Antibody Fv mutants against the ribonuclease P protein component from Rhodospirillales

Target sequence: MAAAIPRLKRRPEFLRVAGAKRKWVAPGLILQARRHGSGDRRRGGIHEETTSIRVGFTVSRKVGNAVERNRVRRRLRAAVGKVMPVHAKEGHDFVIIGRNATLRRPFAVLMKDLETALKRLHAYIELKQQ

Starting Fv, with the heavy chain (HC) and light chain (LC) each numbered sequentially: VH: DVQLQESGPGLVKPSQSLSLTCSVTGYSITKRDKWNWIRQFPGNKLEWMGYIHVLGLTSYNPSLKNRVSITRDTSKNQFFLKLNSVTAEDTARYYCTRGGLGFEYWGQGTLVTVSA VL: DIVMTQSQKFMSTSVGDRVSITCKASQNVDDYLAWYQQKPGQSPKLLIYSASNRRTGVPDRFTGSGSGTDFTLTINNMKSEDLADYFCQQDEYTPYTFGAGTKLELK

Structure prediction before any mutation:
């Protein structure tokens, strides 16, 4: 597992990301994004977790049975762990939504879907090895 | 409580390499964020030099024309700056910093003079 | 590189005044904008990140505003301890870049 990424855990957090209405539908996943900031000042200051990225995962029952959903969740977590620490813009919450195709899509292509989604949502950074 | 402290030689001859160490206490350099070097010239101009990411990847200011490298020793919780082929224009106060959005924590800075 | 312009190099002010320091980016940086205070002999101190969010411990008389290319740091009820250099900085794109600074002086 690459670096640990803080997780969205509570339903209101997922609803706030959906409510920002920034999403991209890729063949292997759907990515939603929400920029932190003005919407997060209900209690004043910003905690360390809100100045970095956080991710949540959603896999609906329409994707498959429990075994299939668990496999989709594992594949999405693996792709996120490789792509997001390197390429996701700071100051965002993301929700990654599983699709039927997530189950069987080649892993390298799944990672490419995630990179493309970040670019389409203007949340992509280019970090070059030097 | 996070603290950063720069150390290294204060005088470097032209054409040689400048090497600095940032020692970090109160927080692991492998936990989060980007670990940066920033310098401040006479006249107060600030220049971001680069960072090493928590995963060990780096990003450098192109203005330094590949003269810069940033590395780390995670067992000592330290990260390092090397700047090659220095000239008098590299005379500055060098800071190490930690930041996700904005640079939240700064060392005290160390003055490096490049002089024959 | 994104050029950050602080058009006022010096500003004269008095205790109690409302002071506004401006910063302009050469291209859109959304709200990826920070403000720093620096006093003589000290390291820069982060005041504002993400254009308008105060860092914990920064007095509420400091407010940041703006988005895109035009940003303002406002100090309400100026105090003598607020005399310092103020820098803006964008962190949307590498290389991260700073403004040249604005020095606040007492009349």
């Amino acid at each position: 597992m690459a670096a640990a990424i803080p997780r969205l855990k509570r339903r209101p957090e997922f609803l706030r990301v959906a409510g920002a209405k920034r999403k991209w539908v890729a063949p292997g996943l759907i990515l939603q994004a929400r920029r932190h900031g003005s919407g997060d000042r209900r209690r004043g200051g910003i905690h360390e977790e809100t100045t970095s990225i956080r991710v949540g995962f959603t896999v609906s029952r329409k994707v498959g049975n429990a075994v299939e959903r668990n496999r989709v969740r594992r594949r999405l977590r693996a792709a996120v762990g490789k792509v997001m620490p390197v390429h996701a813009k700071e100051g965002h919450d993301f929700v990654i939504i599983g699709r039927n195709a997530t189950l069987r899509r080649p892993f390298a292509v799944l990672m490419k879907d995630l990179e493309t989604a970040l670019k389409r949502l203007h949340a992509y950074i280019e970090l070059k090895q030097q | 409580d996070v603290q950063l402290q720069e150390s290294g030689p204060g005088l470097v001859k032209p054409s040689q390499s400048l090497s600095l160490t940032c020692s970090v206490t109160g927080y692991s350099i492998t936990k989060r964020d980007k670990w940066n070097w920033i310098r401040q010239f006479p006249g107060n101009k600030l220049e971001w030099m680069g960072y090493i990411h928590v995963l060990g990847l780096t990003s450098y200011n192109p203005s330094l024309k590949n003269r810069v490298s940033i590395t780390r020793d995670t067992s000592k919780n330290q990260f390092f700056l090397k700047l090659n082929s220095v000239t008098a224009e590299d005379t500055a106060r060098y800071y190490c910093t930690r930041g996700g959005l904005g640079f939240e924590y700064w060392g005290q800075g160390t003055l490096v003079t490049v002089s024959a | 590189d994104i050029v950050m312009t602080q058009s006022q190099k010096f500003m004269s002010t008095s205790v109690g005044d409302r002071v506004s320091i401006t910063c302009k980016a050469s291209q859109n940086v959304d709200d990826y904008l920070a403000w720093y205070q620096q006093k003589p002999g000290q390291s820069p101190k982060l005041l504002i990140y993400s254009a308008s969010n105060r860092r914990t411990g920064v007095p509420d008389r400091f407010t940041g505003s703006g988005s895109g290319t035009d940003f303002t740091l406002t100090i309400n009820n100026m105090k003598s301890e607020d005399l310092a250099d103020y820098f803006c900085q964008q962190d949307e794109y590498t290389p991260y870049t700073f403004g040249a600074g604005t020095k606040l002086e007492l009349k």

All structures and effects on binding reported here were computed, and none was measured in an experiment.

1. The model indicated impaired binding for HC L55G compared with the starting Fv, which served as the template. The mutation removed a hydrophobic side chain from CDR-H2 and probably made the loop more flexible. Neither Fv could be placed reliably on the target, so no particular contact explained the result. HC Leu55 was retained.

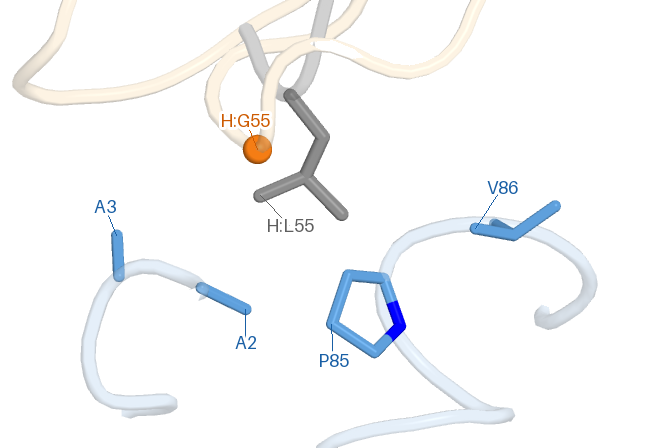
HC L55G near target Ala2, Ala3, Pro85 and Val86, with the old side chain in gray, the new one in orange and target residues in blue. These views use one predicted model apiece and draw its polar contacts as dashes; only those that persist from model to model count as bonds in the text.

2. Predicted binding after LC D30Y was reduced. This exchanged a small acidic side chain in CDR-L1 for a large aromatic one. The position of the Fv on the target was uncertain with either residue, leaving no structural explanation, and the template stayed as it was.

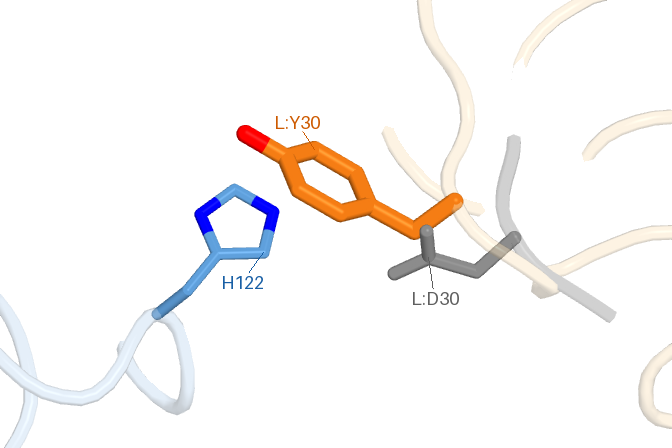
LC D30Y with target His122.

3. The HC Y60L mutant was predicted to be a stronger binder than the template. The Fv now settled into a credible pose, in which Leu60 of CDR-H2 lay against Gln130, the target's last residue. The smaller aliphatic side chain may have fitted this chain end more easily, although there was no dependable tyrosine pose for comparison. This mutant became the template.

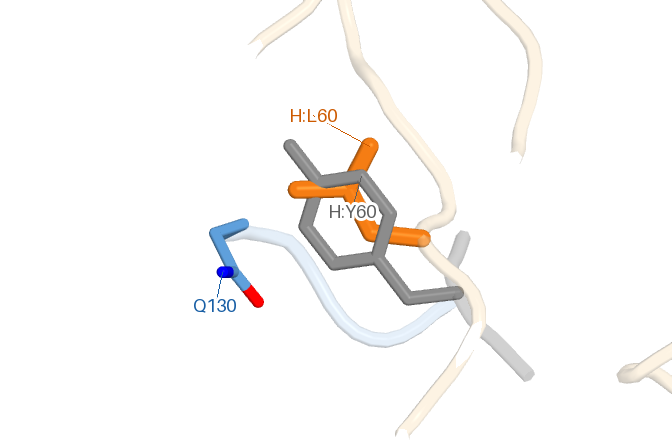
HC Y60L with target Gln130.

4. Compared with the template, the Fv carrying LC S50P showed a large loss of predicted affinity. Ser50 in CDR-L2 had formed a hydrogen bond with Arg35, on a strand of the target, whereas the mutant had no well-defined binding mode. Proline lacks the hydroxyl and restricts the backbone, and either could have contributed. Serine was kept.

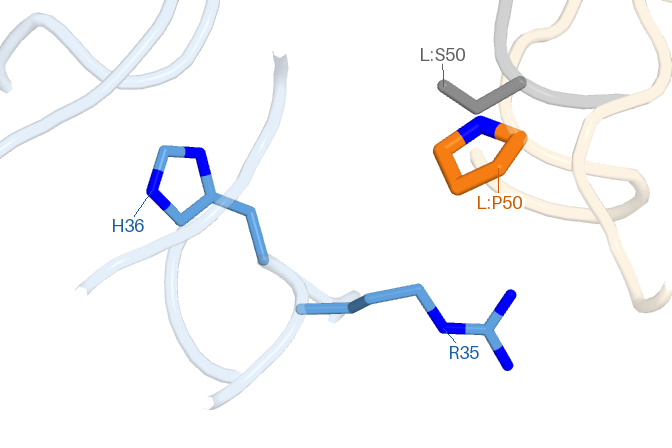
LC S50P with target Arg35 and His36.

5. The model gave severely impaired binding for HC L101G. Leu101 in CDR-H3 had rested against Glu90 and Gly91 in a target loop, and with glycine the Fv could no longer be positioned with confidence. Removing the side chain presumably took away that packing surface and may also have loosened CDR-H3. The mutation was dropped.

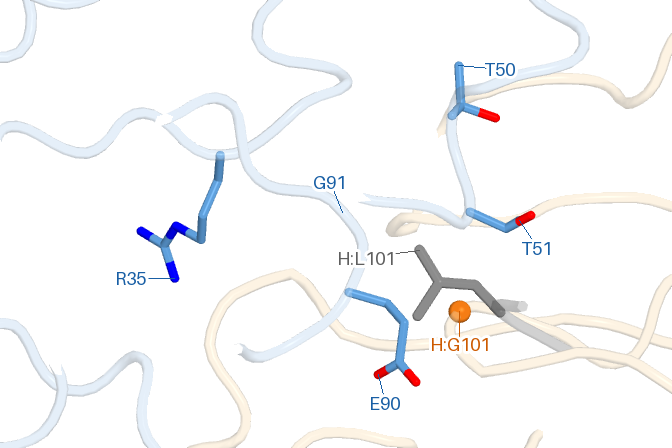
HC L101G with target Arg35, Thr50, Thr51, Glu90 and Gly91.

6. Computed binding after HC L101A was sharply reduced. Like glycine, alanine left no reliable pose in place of the leucine's contacts with target Glu90 and Gly91. Since alanine does not give the backbone the freedom that glycine does, the two mutants together pointed to lost side-chain bulk as the likelier cause. HC Leu101 remained.

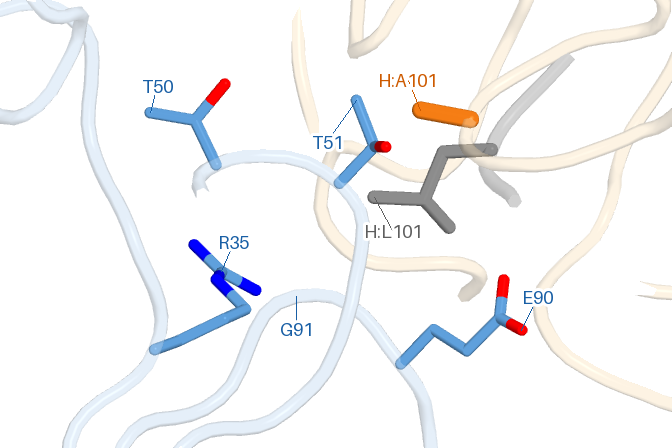
HC L101A with target Arg35, Thr50, Thr51, Glu90 and Gly91.

7. The LC Y32E mutant was modelled as a much weaker binder than the template. Tyr32 in CDR-L1 had lain against target Arg35 and Lys89 while hydrogen-bonding to the backbone of Glu90. Glutamate might seem a natural partner for two basic residues, but the mutant found no convincing pose. The broad ring apparently supported those long side chains in a way that a negative charge could not replace, and tyrosine was retained.

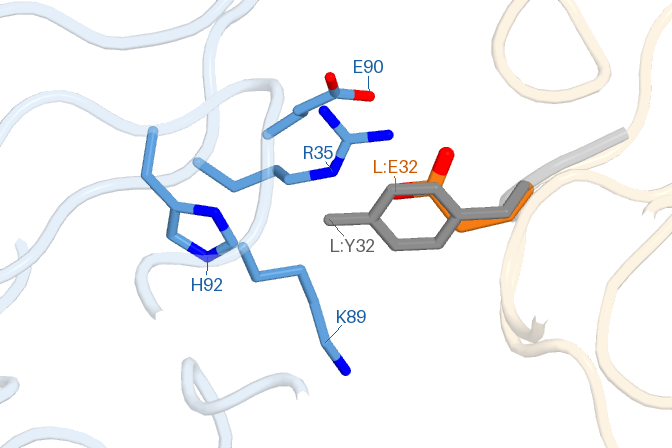
LC Y32E laid onto the template's pose, with target Arg35, Lys89, Glu90 and His92.

8. Relative to the template, the Fv carrying HC T58I lost predicted affinity. Thr58 in CDR-H2 had made only glancing contact with the target's tail, from Leu127 to Gln130, and isoleucine brushed just Lys128 and Gln129. HC Leu57 also lost its packing against Gln129, and LC Asn53 its hydrogen bond to target Ser38. A larger, wholly nonpolar side chain may have suited this mostly polar tail poorly. The template was unchanged.

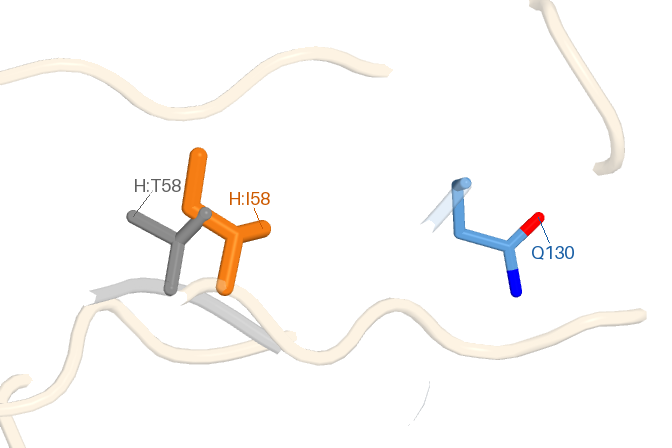
HC T58I with target Gln130.

9. The model indicated heavily impaired binding for LC R55Y. Arg55 in CDR-L2 had packed against target Glu49 and formed a salt bridge with it, while the mutant's placement was uncertain. Tyrosine offers bulk but no positive charge, which suggested that charge pairing with this acidic loop mattered. Arginine stayed.

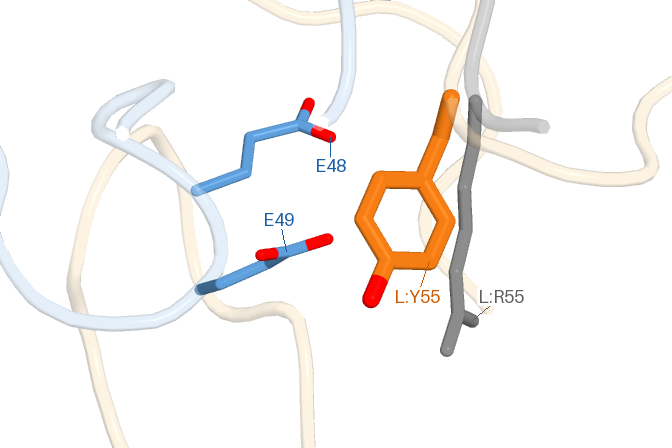
LC R55Y with target Glu48 and Glu49.

10. Predicted binding after HC H53F was improved. His53 in CDR-H2 had touched target Pro85 and hydrogen-bonded to its backbone. With phenylalanine the pose shifted, and the ring lay against Val86, Ile125 and Leu127, a hydrophobic patch well matched to a nonpolar aromatic group. HC Arg32 gave up a salt bridge with target Glu48 but gained hydrogen bonds to the backbone of Met84, Pro85 and Ala88. The contact of HC Leu60 with Gln130 was lost, as was the bond from LC Tyr32 to the Glu90 backbone. The benefit therefore probably reflected the whole rearrangement as well as the ring's own packing. H53F joined Y60L in the template.

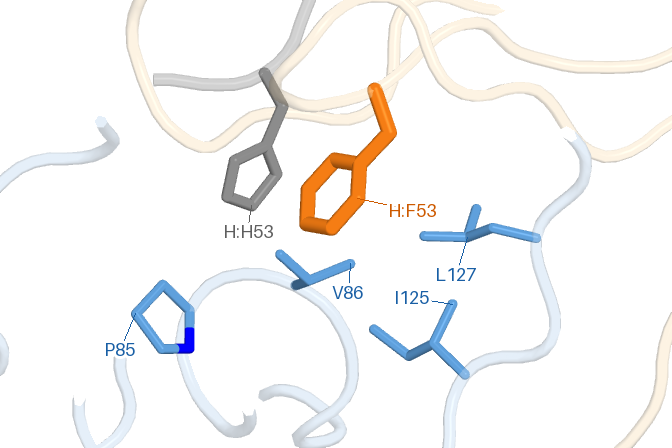
HC H53F with target Pro85, Val86, Ile125 and Leu127.

11. The LC D30Y mutant, made this time on the updated template, was computed to be the stronger binder of the two. Asp30 had no consistent partner on the target, whereas tyrosine both packed against His122 and hydrogen-bonded to it. LC Tyr32 gained a bond to the His122 backbone, and HC Arg32 and Leu57 gained packing against target Ile53 and Val86, respectively. HC Thr58 lost a backbone hydrogen bond with target Lys128, and HC Leu101 its packing against Thr50. The same mutation had been unfavorable in mutant 2, so its value seemed to depend on the HC mutations having established a pose that put His122 within reach. It was carried forward.

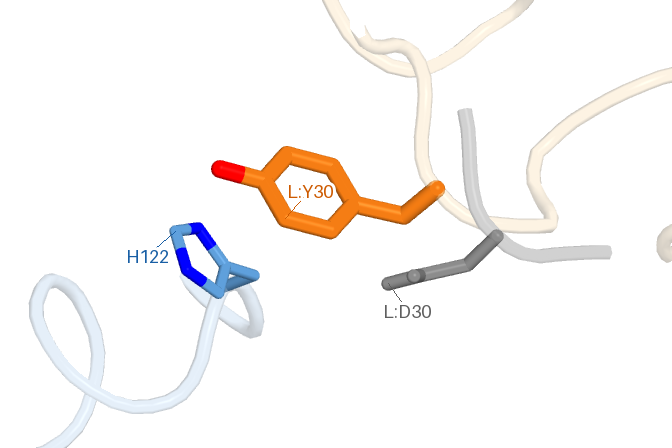
LC D30Y with target His122.

12. Compared with the template, the Fv carrying LC S50H showed a loss of predicted affinity. Histidine packed against target Arg35 but did not keep the serine's hydrogen bond. LC Tyr49 lost its packing against target Thr50, and LC Thr56 its backbone hydrogen bond to Glu49. New contacts from HC Thr58 to Gln130, HC Leu101 to Thr50 and LC Asn53 to Ser38 evidently did not compensate. Together with the proline result, this suggested that a small hydroxyl side chain suited the position, and LC Ser50 was kept.

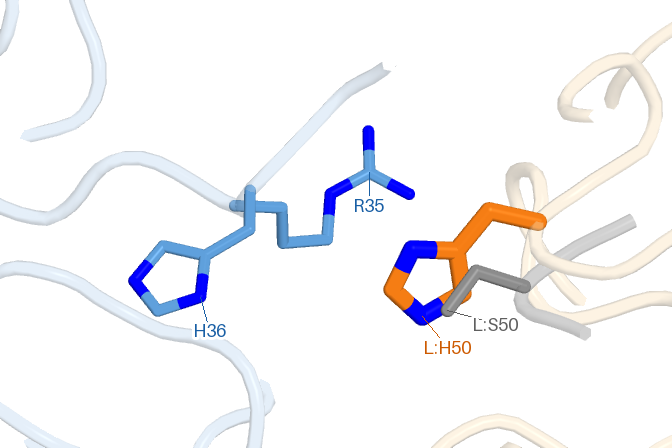
LC S50H with target Arg35 and His36.

13. The model gave essentially unaltered binding for HC Y27W. Both aromatic residues in CDR-H1 lay against target His47 and Glu48, and the only added contact was between HC Thr58 and target Gln130. The larger ring reached no new partner, so tyrosine probably already covered the available surface. The mutation was not adopted.

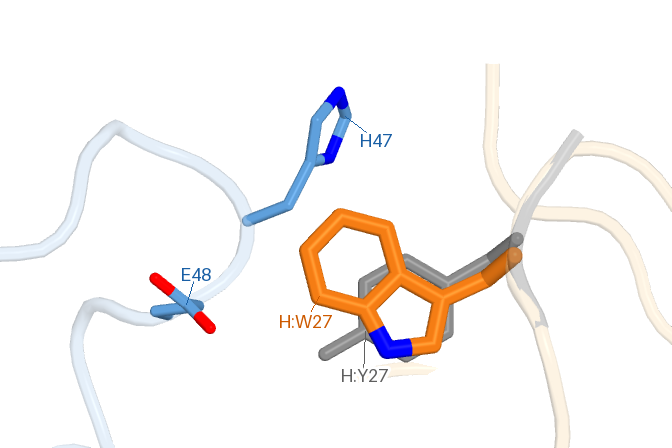
HC Y27W with target His47 and Glu48.

14. Computed binding after LC Y30E was reduced. Glutamate only grazed target His122, where tyrosine had provided packing and a hydrogen bond. The other contacts gained in mutant 11 also disappeared, although HC Thr58 recovered its backbone bond with target Lys128 and LC Tyr32 formed a hydrogen bond to Arg35. With both aspartate and glutamate faring worse than tyrosine in this pose, the ring appeared to be the better partner for His122. LC Tyr30 was retained.

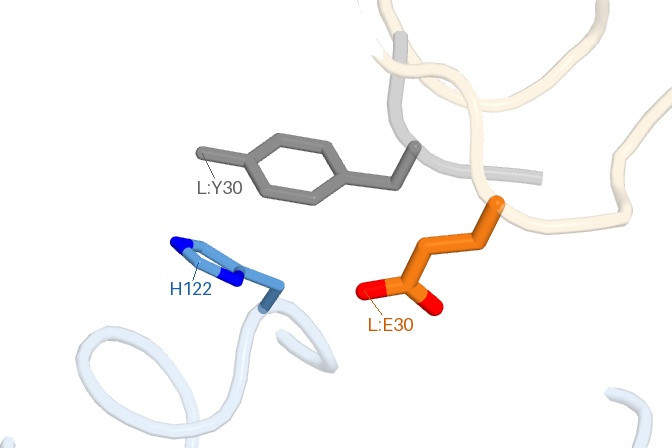
LC Y30E with target His122.

15. The LC E92D mutant was predicted to be a stronger binder than the template. Glu92 in CDR-L3 had made a salt bridge and a backbone hydrogen bond with target Lys89. Aspartate preserved both, and also packed against His122 and hydrogen-bonded to it. LC Tyr32 meanwhile switched its hydrogen bond from the His122 backbone to Arg35. Being one methylene shorter probably placed the carboxylate where it could serve both Lys89 and His122. The mutation was kept.

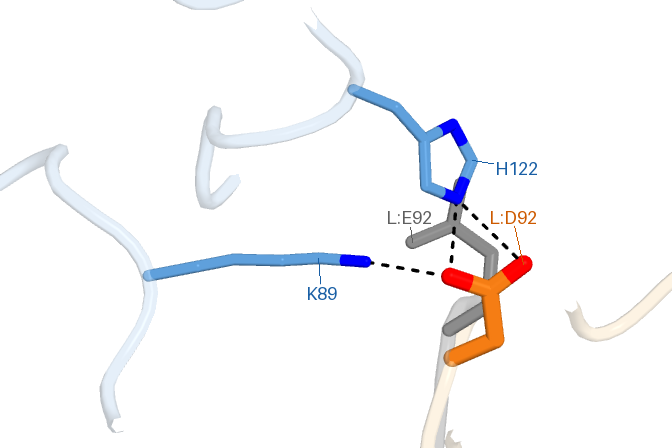
LC E92D with target Lys89 and His122.

The best design overall was mutant 15, carrying HC H53F+Y60L and LC D30Y+E92D. Its predicted binding was far better than that of the starting Fv, and its interface was modelled with confidence.

Final sequence: VH: DVQLQESGPGLVKPSQSLSLTCSVTGYSITKRDKWNWIRQFPGNKLEWMGYIFVLGLTSLNPSLKNRVSITRDTSKNQFFLKLNSVTAEDTARYYCTRGGLGFEYWGQGTLVTVSA VL: DIVMTQSQKFMSTSVGDRVSITCKASQNVYDYLAWYQQKPGQSPKLLIYSASNRRTGVPDRFTGSGSGTDFTLTINNMKSEDLADYFCQQDDYTPYTFGAGTKLELK

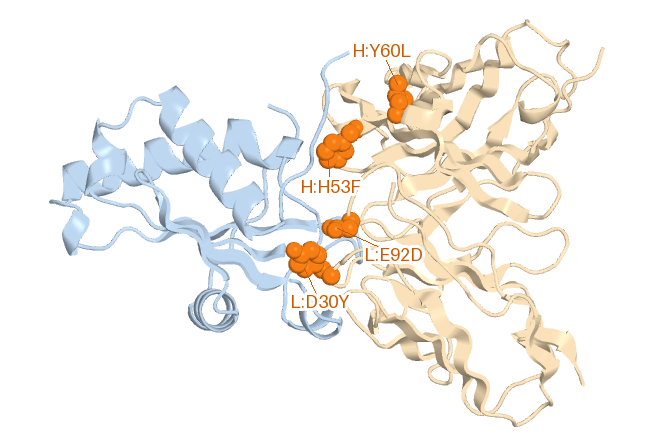
The final complex, with the target in pale blue, the Fv in pale orange and side chains that differ from the start as orange spheres.

The predictions favored nonpolar packing on the target's Val86, Ile125 and Leu127 patch, supplied by HC Phe53 with help from Tyr51, Val54 and Leu57. Nearby, HC Arg32 provided hydrogen bonds to the backbone of target Met84, Pro85 and Ala88. HC position 101 favored the bulk of leucine against target Thr50 and Glu90. HC Leu60 helped when first introduced, but had no direct contact in the final complex.

On the LC, the predictions favored tyrosines at 30 and 32 against target His122, Arg35 and Lys89, serine at 50 for its bond to Arg35, and a short acid at 92 between Lys89 and His122. Arginine was preferred at LC 55, although its earlier salt bridge with target Glu49 was not among the final contacts. Further charge pairs, untested by mutation, joined HC Lys34 to target Glu90, HC Arg98 to Glu48 and LC Asp31 to Arg35.

The predictions argued against shrinking HC Leu101, replacing either CDR-L1 tyrosine with an acid, placing proline or histidine at LC 50, exchanging LC Arg55 for tyrosine, or using isoleucine at HC 58. Glycine at HC 55 was also disfavored, though it was tried only before a reliable pose existed, and a larger ring at HC 27 brought no predicted benefit.